# Designing a minibinder for a Flavihumibacter HPt domain-containing protein

The target is an HPt domain-containing protein from Flavihumibacter.

Target sequence: MPVMKTETFDFSAVFDSAYLLEVHDNDLNAIAEIFMTAHEQIINEIHLSKPFAERGDAESLRQRFHRIKPLWGFSGLHYWQQHVQVFEDFCCRKPDRENLKESYHRLIQQMEIGLNLLEMESNRLKNHLH

Starting binder: PRNIFGVLRSAFPPFDAAPVFEAYLGVRQVLRRASGEEASREIAEVLRRFLRDQGASDDELVQRTVRAIRAL

Here is the predicted structure of the unmutated complex.
């Protein structure tokens, strides 16, 4: 029987582990750093986006969230990447202020769930690497 | 920091993380196909393009960052 040389990390099913392992050449330390960086920047971009949502500025929201979208993808969280894409497309249709704010708050609620999952996975991965 | 992404993130604040991720992937692609001085030269070019796309230019920073990556 072949000898397995390395312990593997069992990513939660919501993460695209095949993607993460392939693009990072199985570098779990890099993946952990990417998770932390994505988490920090997504939180910051949500904070920066709030004034645009309040005043109904769909184009500015679209531009801010366009910057976030790849961070979900790089983390292997394609479900959330798609939710951001849907929101960007909605912003392109120039919704009125109330519809924009409603859609924005729904997206924020979804992203908060994704952020919790990302933080938990980052901690699980760091503990594994000890 | 013990990885390429960590080195790039430390070297290039306050840039957005997505362009840093793209530069990181470019560096990994170079290291998959090149070594030695060729790899160092090609990594430097990836970093120069990244900085240029951000409206910056700093060859001293590029060379210092290449050295940090190669020391890993």
């Amino acid at each position: 029987m072949p000898v397995m040389k390395t312990e593997t990390f069992d990513f939660s099913a919501v993460f695209d582990s095949a993607y993460l392992l392939e693009v990072h050449d199985n570098d779990l330390n890099a993946i952990a750093e990417i998770f932390m960086t994505a988490h920090e920047q997504i939180i910051n971009e949500i904070h920066l986006s709030k004034p645009f949502a309040e005043r109904g500025d769909a184009e500015s929201l679209r531009q801010r969230f366009h910057r976030i979208k790849p961070l979900w993808g790089f983390s292997g969280l394609h479900y959330w990447q798609q939710h951001v894409q849907v929101f960007e497309d909605f912003c392109c249709r120039k919704p009125d202020r109330e519809n924009l704010k409603e859609s924005y708050h729904r997206l924020i609620q979804q992203m908060e769930i994704g952020l919790n999952l990302l933080e938990m996975e980052s901690n699980r991965l760091k503990n594994h690497l000890h | 920091p013990r990885n390429i992404f960590g080195v790039l993130r430390s070297a290039f604040p306050p840039f957005d993380a997505a362009p840093v991720f793209e530069a990181y992937l470019g560096v990994r692609q170079v290291l998959r196909r090149a070594s030695g001085e060729e790899a160092s030269r090609e990594i430097a070019e990836v970093l120069r393009r990244f900085l240029r796309d951000q409206g910056a230019s700093d060859d001293e920073l590029v060379q210092r960052t290449v050295r940090a990556i190669r020391a890993l």

Every structure and every effect on binding described here comes from computation, not from experiment.

## 1. Phe5Ser + Tyr24Gln

The mutant Phe5Ser + Tyr24Gln is predicted to bind more weakly than the starting design, which remains the incumbent. Binder Phe5 lies against target Glu33, Ile34 and Thr37, while binder Tyr24 touches Ile34 and hydrogen-bonds to target His24. With smaller, polar replacements, the binder cannot be placed reliably. Uncovering the nonpolar Ile34 may be the cost, though either mutation could be responsible.

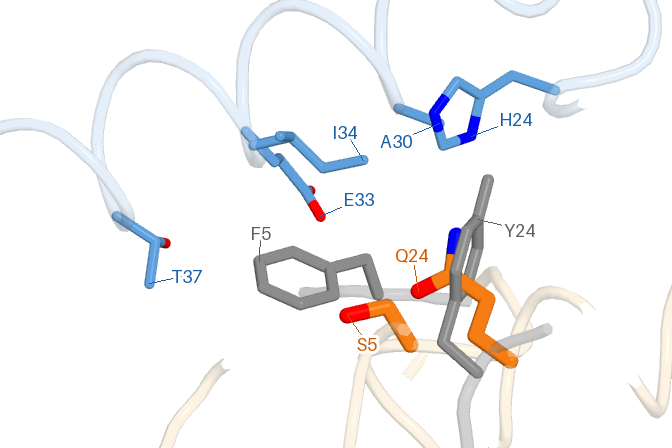
Phe5Ser and Tyr24Gln, with old side chains in gray, new ones in orange, and target residues including His24, Glu33, Ile34 and Thr37 in blue. These views use one predicted model apiece and draw its polar contacts as dashes; the text follows the consensus of the predictions, so the two can differ.

## 2. Asp16Leu

Asp16Leu is predicted to be beneficial and is carried forward. In a binder loop, Asp16 forms a salt bridge with target Arg67 but also sits near the negative target Glu45. Leucine only grazes these residues and target Gln41. Relief from charge repulsion may outweigh the lost bridge.

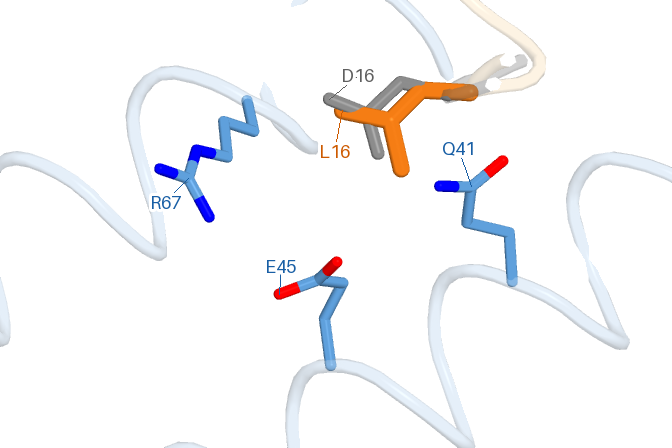
Asp16Leu beside target Gln41, Glu45 and Arg67.

## 3. Leu16Phe + Phe21Arg

With Leu16Phe + Phe21Arg, the modelled interaction gets far weaker. Binder Leu16 makes little contact, but Phe21, on helix 2, rests against target His24, Ile34 and Phe74. The mutant has no dependable binding geometry. Forcing a charge into this largely nonpolar patch is a plausible cause, although the loop mutation may contribute.

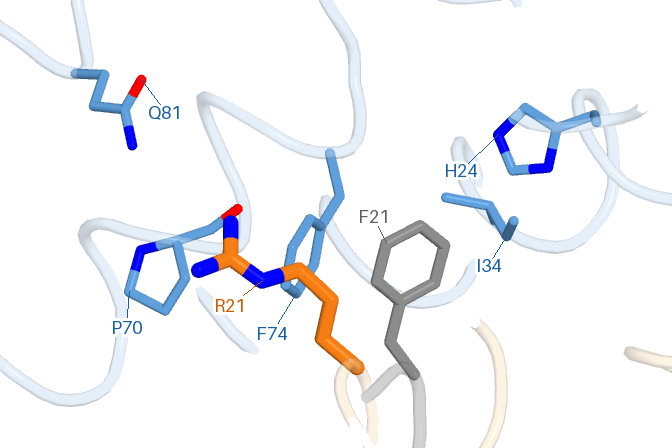
Phe21Arg, laid onto the earlier design's pose, near target His24, Ile34 and Phe74.

## 4. Arg28Leu

The Arg28Leu mutant is far less likely to bind, by the model. Arg28, on binder helix 2, forms salt bridges with target loop residues Asp25 and Asp27 and hydrogen-bonds to the backbone of target His24. A leucine side chain can do neither, and no convincing complex emerges. This acidic loop appears to need a positive partner.

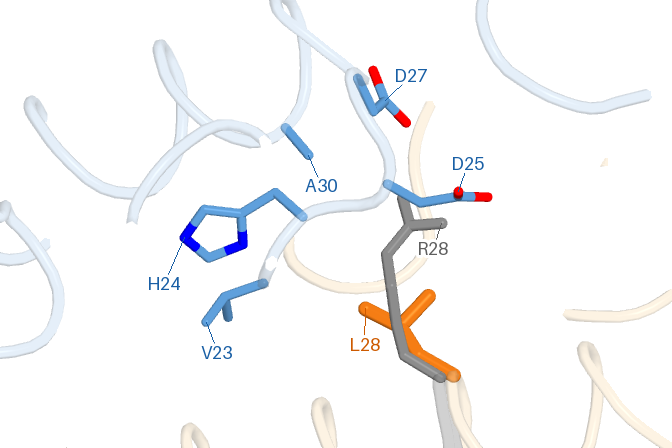
Arg28Leu facing target His24, Asp25 and Asp27.

## 5. Asn3Val + Arg28Asn

Asn3Val + Arg28Asn underperforms in silico by a wide margin. The incumbent's Asn3, in a loop, touches target Asn29 and Ala30, whereas the mutant's placement is uncertain altogether. Asparagine at position 28 is polar but short and uncharged, so loss of the arginine's salt bridges again fits, without excluding an effect of Val3.

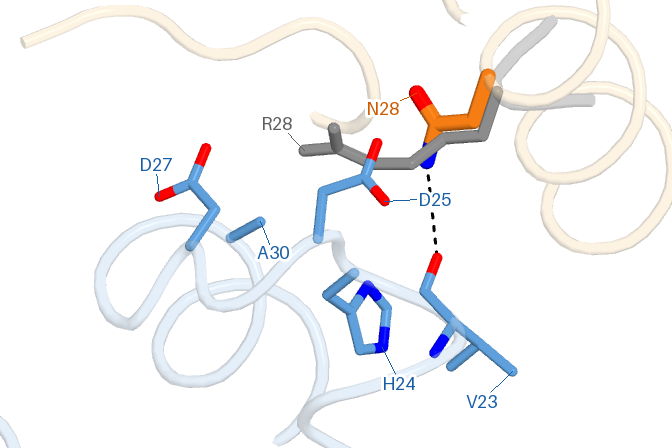
Arg28Asn with target His24, Asp25 and Asp27.

## 6. Phe5Trp + Phe21Leu

Phe5Trp + Phe21Leu is predicted to be deleterious. Binder Trp5 keeps the contacts with target Glu33, Ile34 and Thr37, and Leu21 still meets target Ile34 and Phe74 but no longer His24. Elsewhere the binder gains contact with target Val23, Arg67 and Pro70, while its Arg9 leaves Thr37. These mixed changes do not clearly explain the decline.

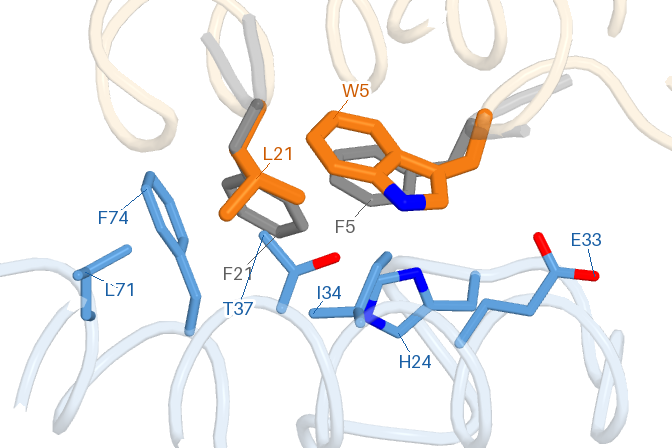
Phe5Trp and Phe21Leu among target His24, Glu33, Ile34, Thr37 and Phe74.

## 7. Arg32Tyr

The Arg32Tyr mutant is predicted to bind much more weakly. From binder helix 2, Arg32 hydrogen-bonds to the backbone of target Glu22 and Val23 and pairs with target Asp25. Tyrosine lacks both the charge and the array of hydrogen-bond donors, which probably explains why the model finds no trustworthy arrangement.

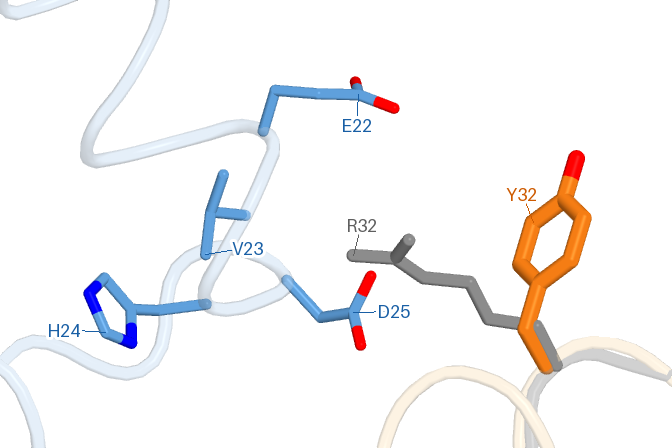
Arg32Tyr, laid onto the earlier design's pose, near target Glu22, Val23 and Asp25.

## 8. Leu16Asp + Phe21Val

Leu16Asp + Phe21Val outperforms the incumbent in silico and replaces it. Binder Asp16 regains its bridge to target Arg67, along with its proximity to Glu45. Val21 keeps target Ile34 and Phe74 but gives up His24. Binder Ala17 and Ala18 now reach target Leu71, and Ala18 also meets Pro70.

Because position 16 has reverted, this design differs from the start only by Phe21Val, which therefore accounts for its predicted advantage over the start. A compact nonpolar residue may let helix 2 settle closer.

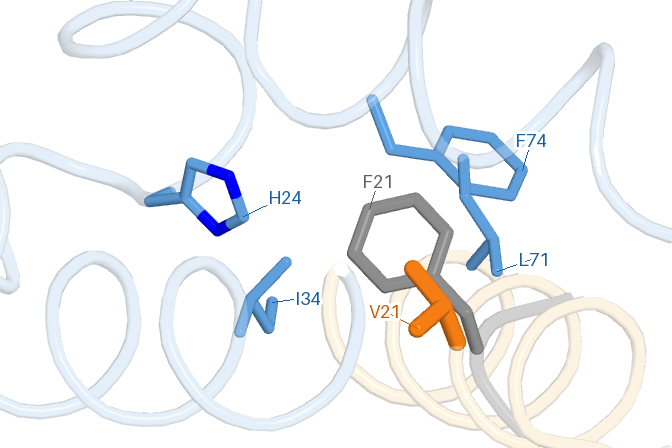
Phe21Val beside target His24, Ile34, Leu71 and Phe74.

## 9. Arg9Lys + Tyr24Phe

Arg9Lys + Tyr24Phe is predicted to be strongly deleterious. Binder Arg9 merely brushes target Thr37, whereas Tyr24 nestles among target His24, Ala30 and Ile34. Phenylalanine keeps the ring but lacks the hydroxyl that bonds to His24, and the mutant docks unreliably. That missing bond is the likelier cause, though the mutations are not separated.

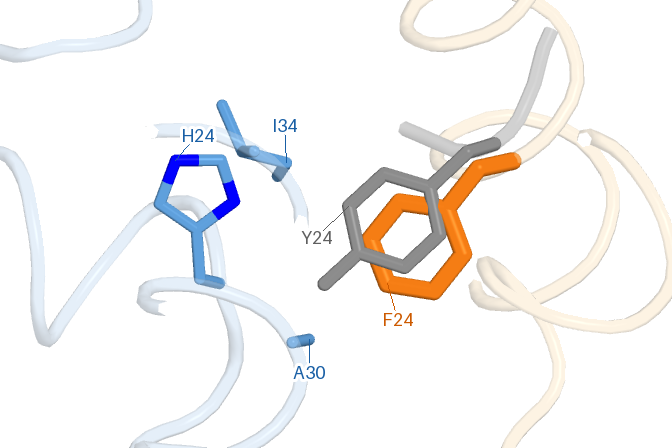
Tyr24Phe with target His24, Ala30 and Ile34.

## 10. Leu61Ala

The modelled interaction gets weaker with Leu61Ala. At this position on binder helix 4, neither side chain touches the target consistently, so the contacts do not explain the result. Leucine might help support the binder's own fold.

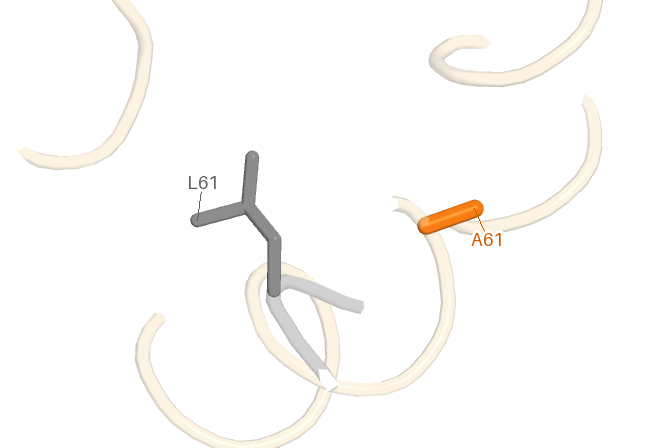
Leu61Ala, with the old binder laid onto the new pose and no target residue near enough to draw.

## 11. Tyr24Ile

Tyr24Ile makes the design much less likely to bind, by the model. Isoleucine cannot reproduce tyrosine's hydrogen bond to target His24 or its flat surface against Ala30 and Ile34, and the binder's position becomes uncertain. Nonpolar bulk alone seems insufficient here.

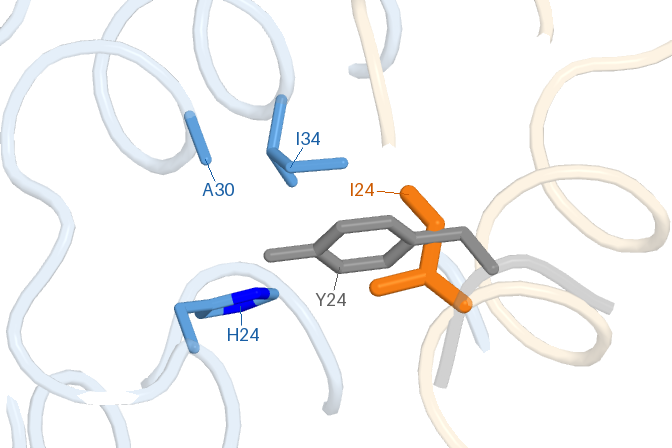
Tyr24Ile next to target His24, Ala30 and Ile34.

## 12. Asn3Ser + Pro14Glu

The Asn3Ser + Pro14Glu mutant is predicted to bind more tightly and becomes the incumbent. Binder Ser3 retains contact with target Ala30, adds Asn29 and hydrogen-bonds to Glu33. The backbone of binder Gly6 also bonds to that glutamate. Loop position 14 has no lasting target contact before or after. The new bonds suggest that a small hydroxyl suits position 3, but an indirect benefit from Glu14 remains possible.

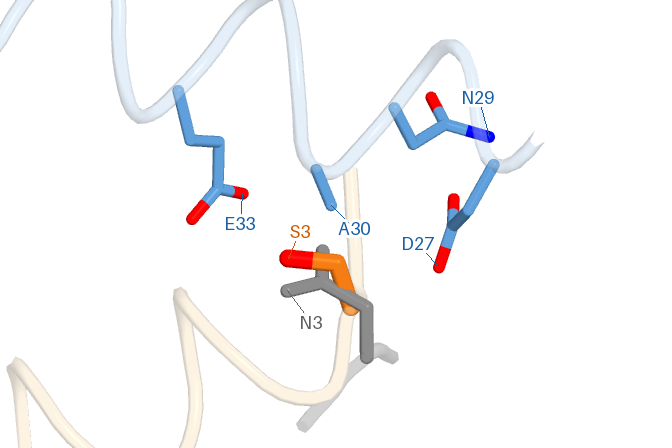
Asn3Ser near target Asn29, Ala30 and Glu33.

## 13. Ala18Val + Arg32Leu

Ala18Val + Arg32Leu underperforms in silico. Binder Val18 keeps target Pro70 and Leu71 and adds Phe74, but Leu32 loses the arginine's backbone hydrogen bonds and salt bridge. Binder Ala17, Glu22 and Arg28 also lose packing against target Leu71, Phe74 and Asp25, respectively. Removing Arg32 probably drives the decline, leaving the effect of Val18 unresolved.

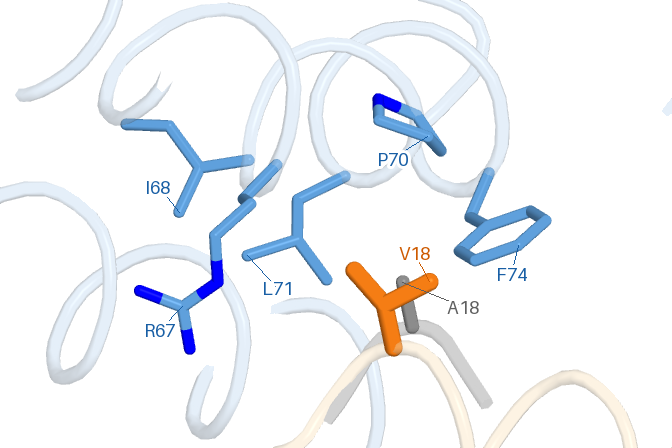
Ala18Val against target Pro70, Leu71 and Phe74.

## 14. Val21Thr + Arg32Lys

With Val21Thr + Arg32Lys, predicted binding is far weaker. Binder Thr21, similar to valine in shape but more polar, keeps target Phe74 and loses Ile34. Lys32 touches target Asp25 without the salt bridge or backbone bonds. Binder Ala17 also loses its backbone hydrogen bond to target Gln41, and binder Glu22 leaves Phe74. Positive charge alone may not replace arginine, although either mutation could be costly.

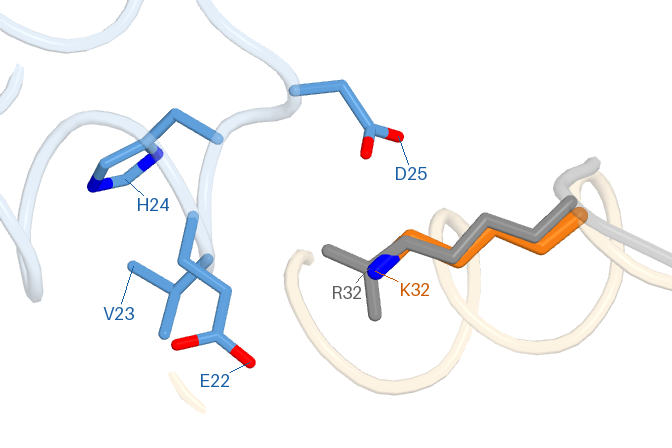
Arg32Lys beside target Glu22, Val23 and Asp25.

## 15. Phe5Met

The modelled interaction gets stronger with Phe5Met, and the mutation is kept. On binder helix 1, Met5 contacts target Glu33 and Ile34 but no longer Thr37. Binder Ala17 trades its hydrogen bond to target Gln41 for packing, while binder Arg9 and Glu22 lose packing against target Thr37 and Phe74, respectively. These contacts offer no clear reason for the gain; flexible methionine may simply fit better than a rigid ring.

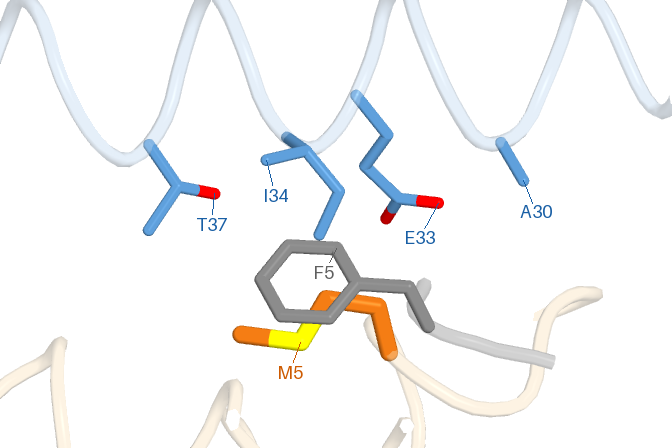
Phe5Met with target Glu33, Ile34 and Thr37.

## 16. Arg32Ile

Arg32Ile is predicted to be highly deleterious. Isoleucine still touches target Asp25 but cannot pair with its charge or bond to the backbone of target Val23. The losses spread: binder Arg28 gives up its own bridge to Asp25 and its packing against target His24, and binder Met5 leaves target Ile34. Arg32 thus appears to steady contacts beyond its own.

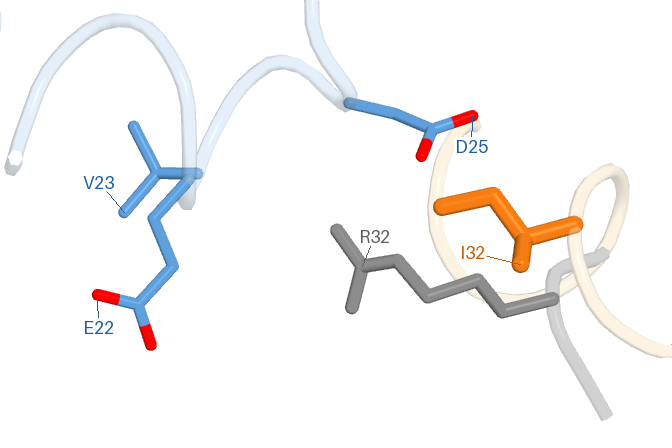
Arg32Ile facing target Glu22, Val23 and Asp25.

## 17. Val21Phe + Leu25Arg

The Val21Phe + Leu25Arg mutant is far less likely to bind, by the model. Binder Phe21 adds contact with target Thr37 and Leu71, while Arg25 keeps target Phe74 but loses Val23. Despite some gains elsewhere, binder Ser3 and Gly6 lose their bonds to target Glu33, and binder Ala18 leaves Leu71. Extra bulk, or a charge beside a nonpolar surface, may shift the binder unfavorably.

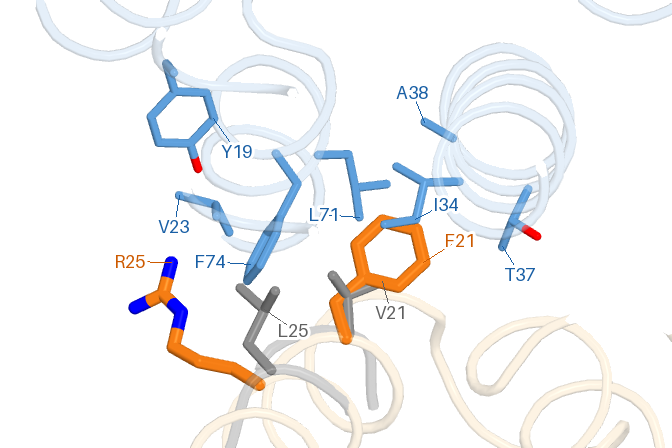
Val21Phe and Leu25Arg among target Val23, Ile34, Thr37, Leu71 and Phe74.

## What the predictions favor

The best design carries Asn3Ser + Phe5Met + Pro14Glu + Phe21Val and is predicted to bind far more tightly than the start.

Final binder: PRSIMGVLRSAFPEFDAAPVVEAYLGVRQVLRRASGEEASREIAEVLRRFLRDQGASDDELVQRTVRAIRAL

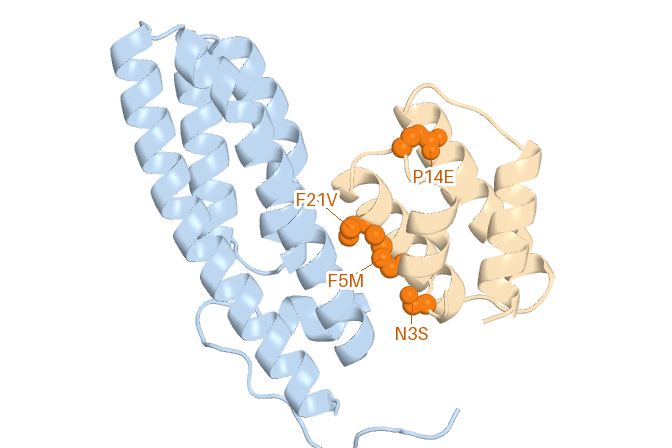
The final complex, with the target in pale blue, the binder in pale orange, and side chains that differ from the start as orange spheres.

The predictions favor a binder whose helix 2 presents Arg28 and Arg32 to the target's acidic Asp25 and Asp27 loop and the adjoining backbone, with Tyr24 hydrogen-bonding to target His24. Along the same helix, they favor modest nonpolar side chains (Ala17, Ala18, Val21 and Leu25) against target Val23, Ile34, Pro70, Leu71 and Phe74.

Near the binder's N-terminus, the preferred design lays Met5 against target Ile34 and offers Ser3 and the Gly6 backbone to target Glu33. Binder Arg9 and Asp16 form salt bridges with target Glu40 and Arg67, respectively, although leucine at position 16 fares better in the starting background.

The predictions argue against replacing Tyr24, Arg28 or Arg32, and against trimming Leu61 even though it lies off the interface. More tentatively, since the evidence comes from paired mutations, they disfavor polar or charged side chains at binder positions 5, 21 and 25.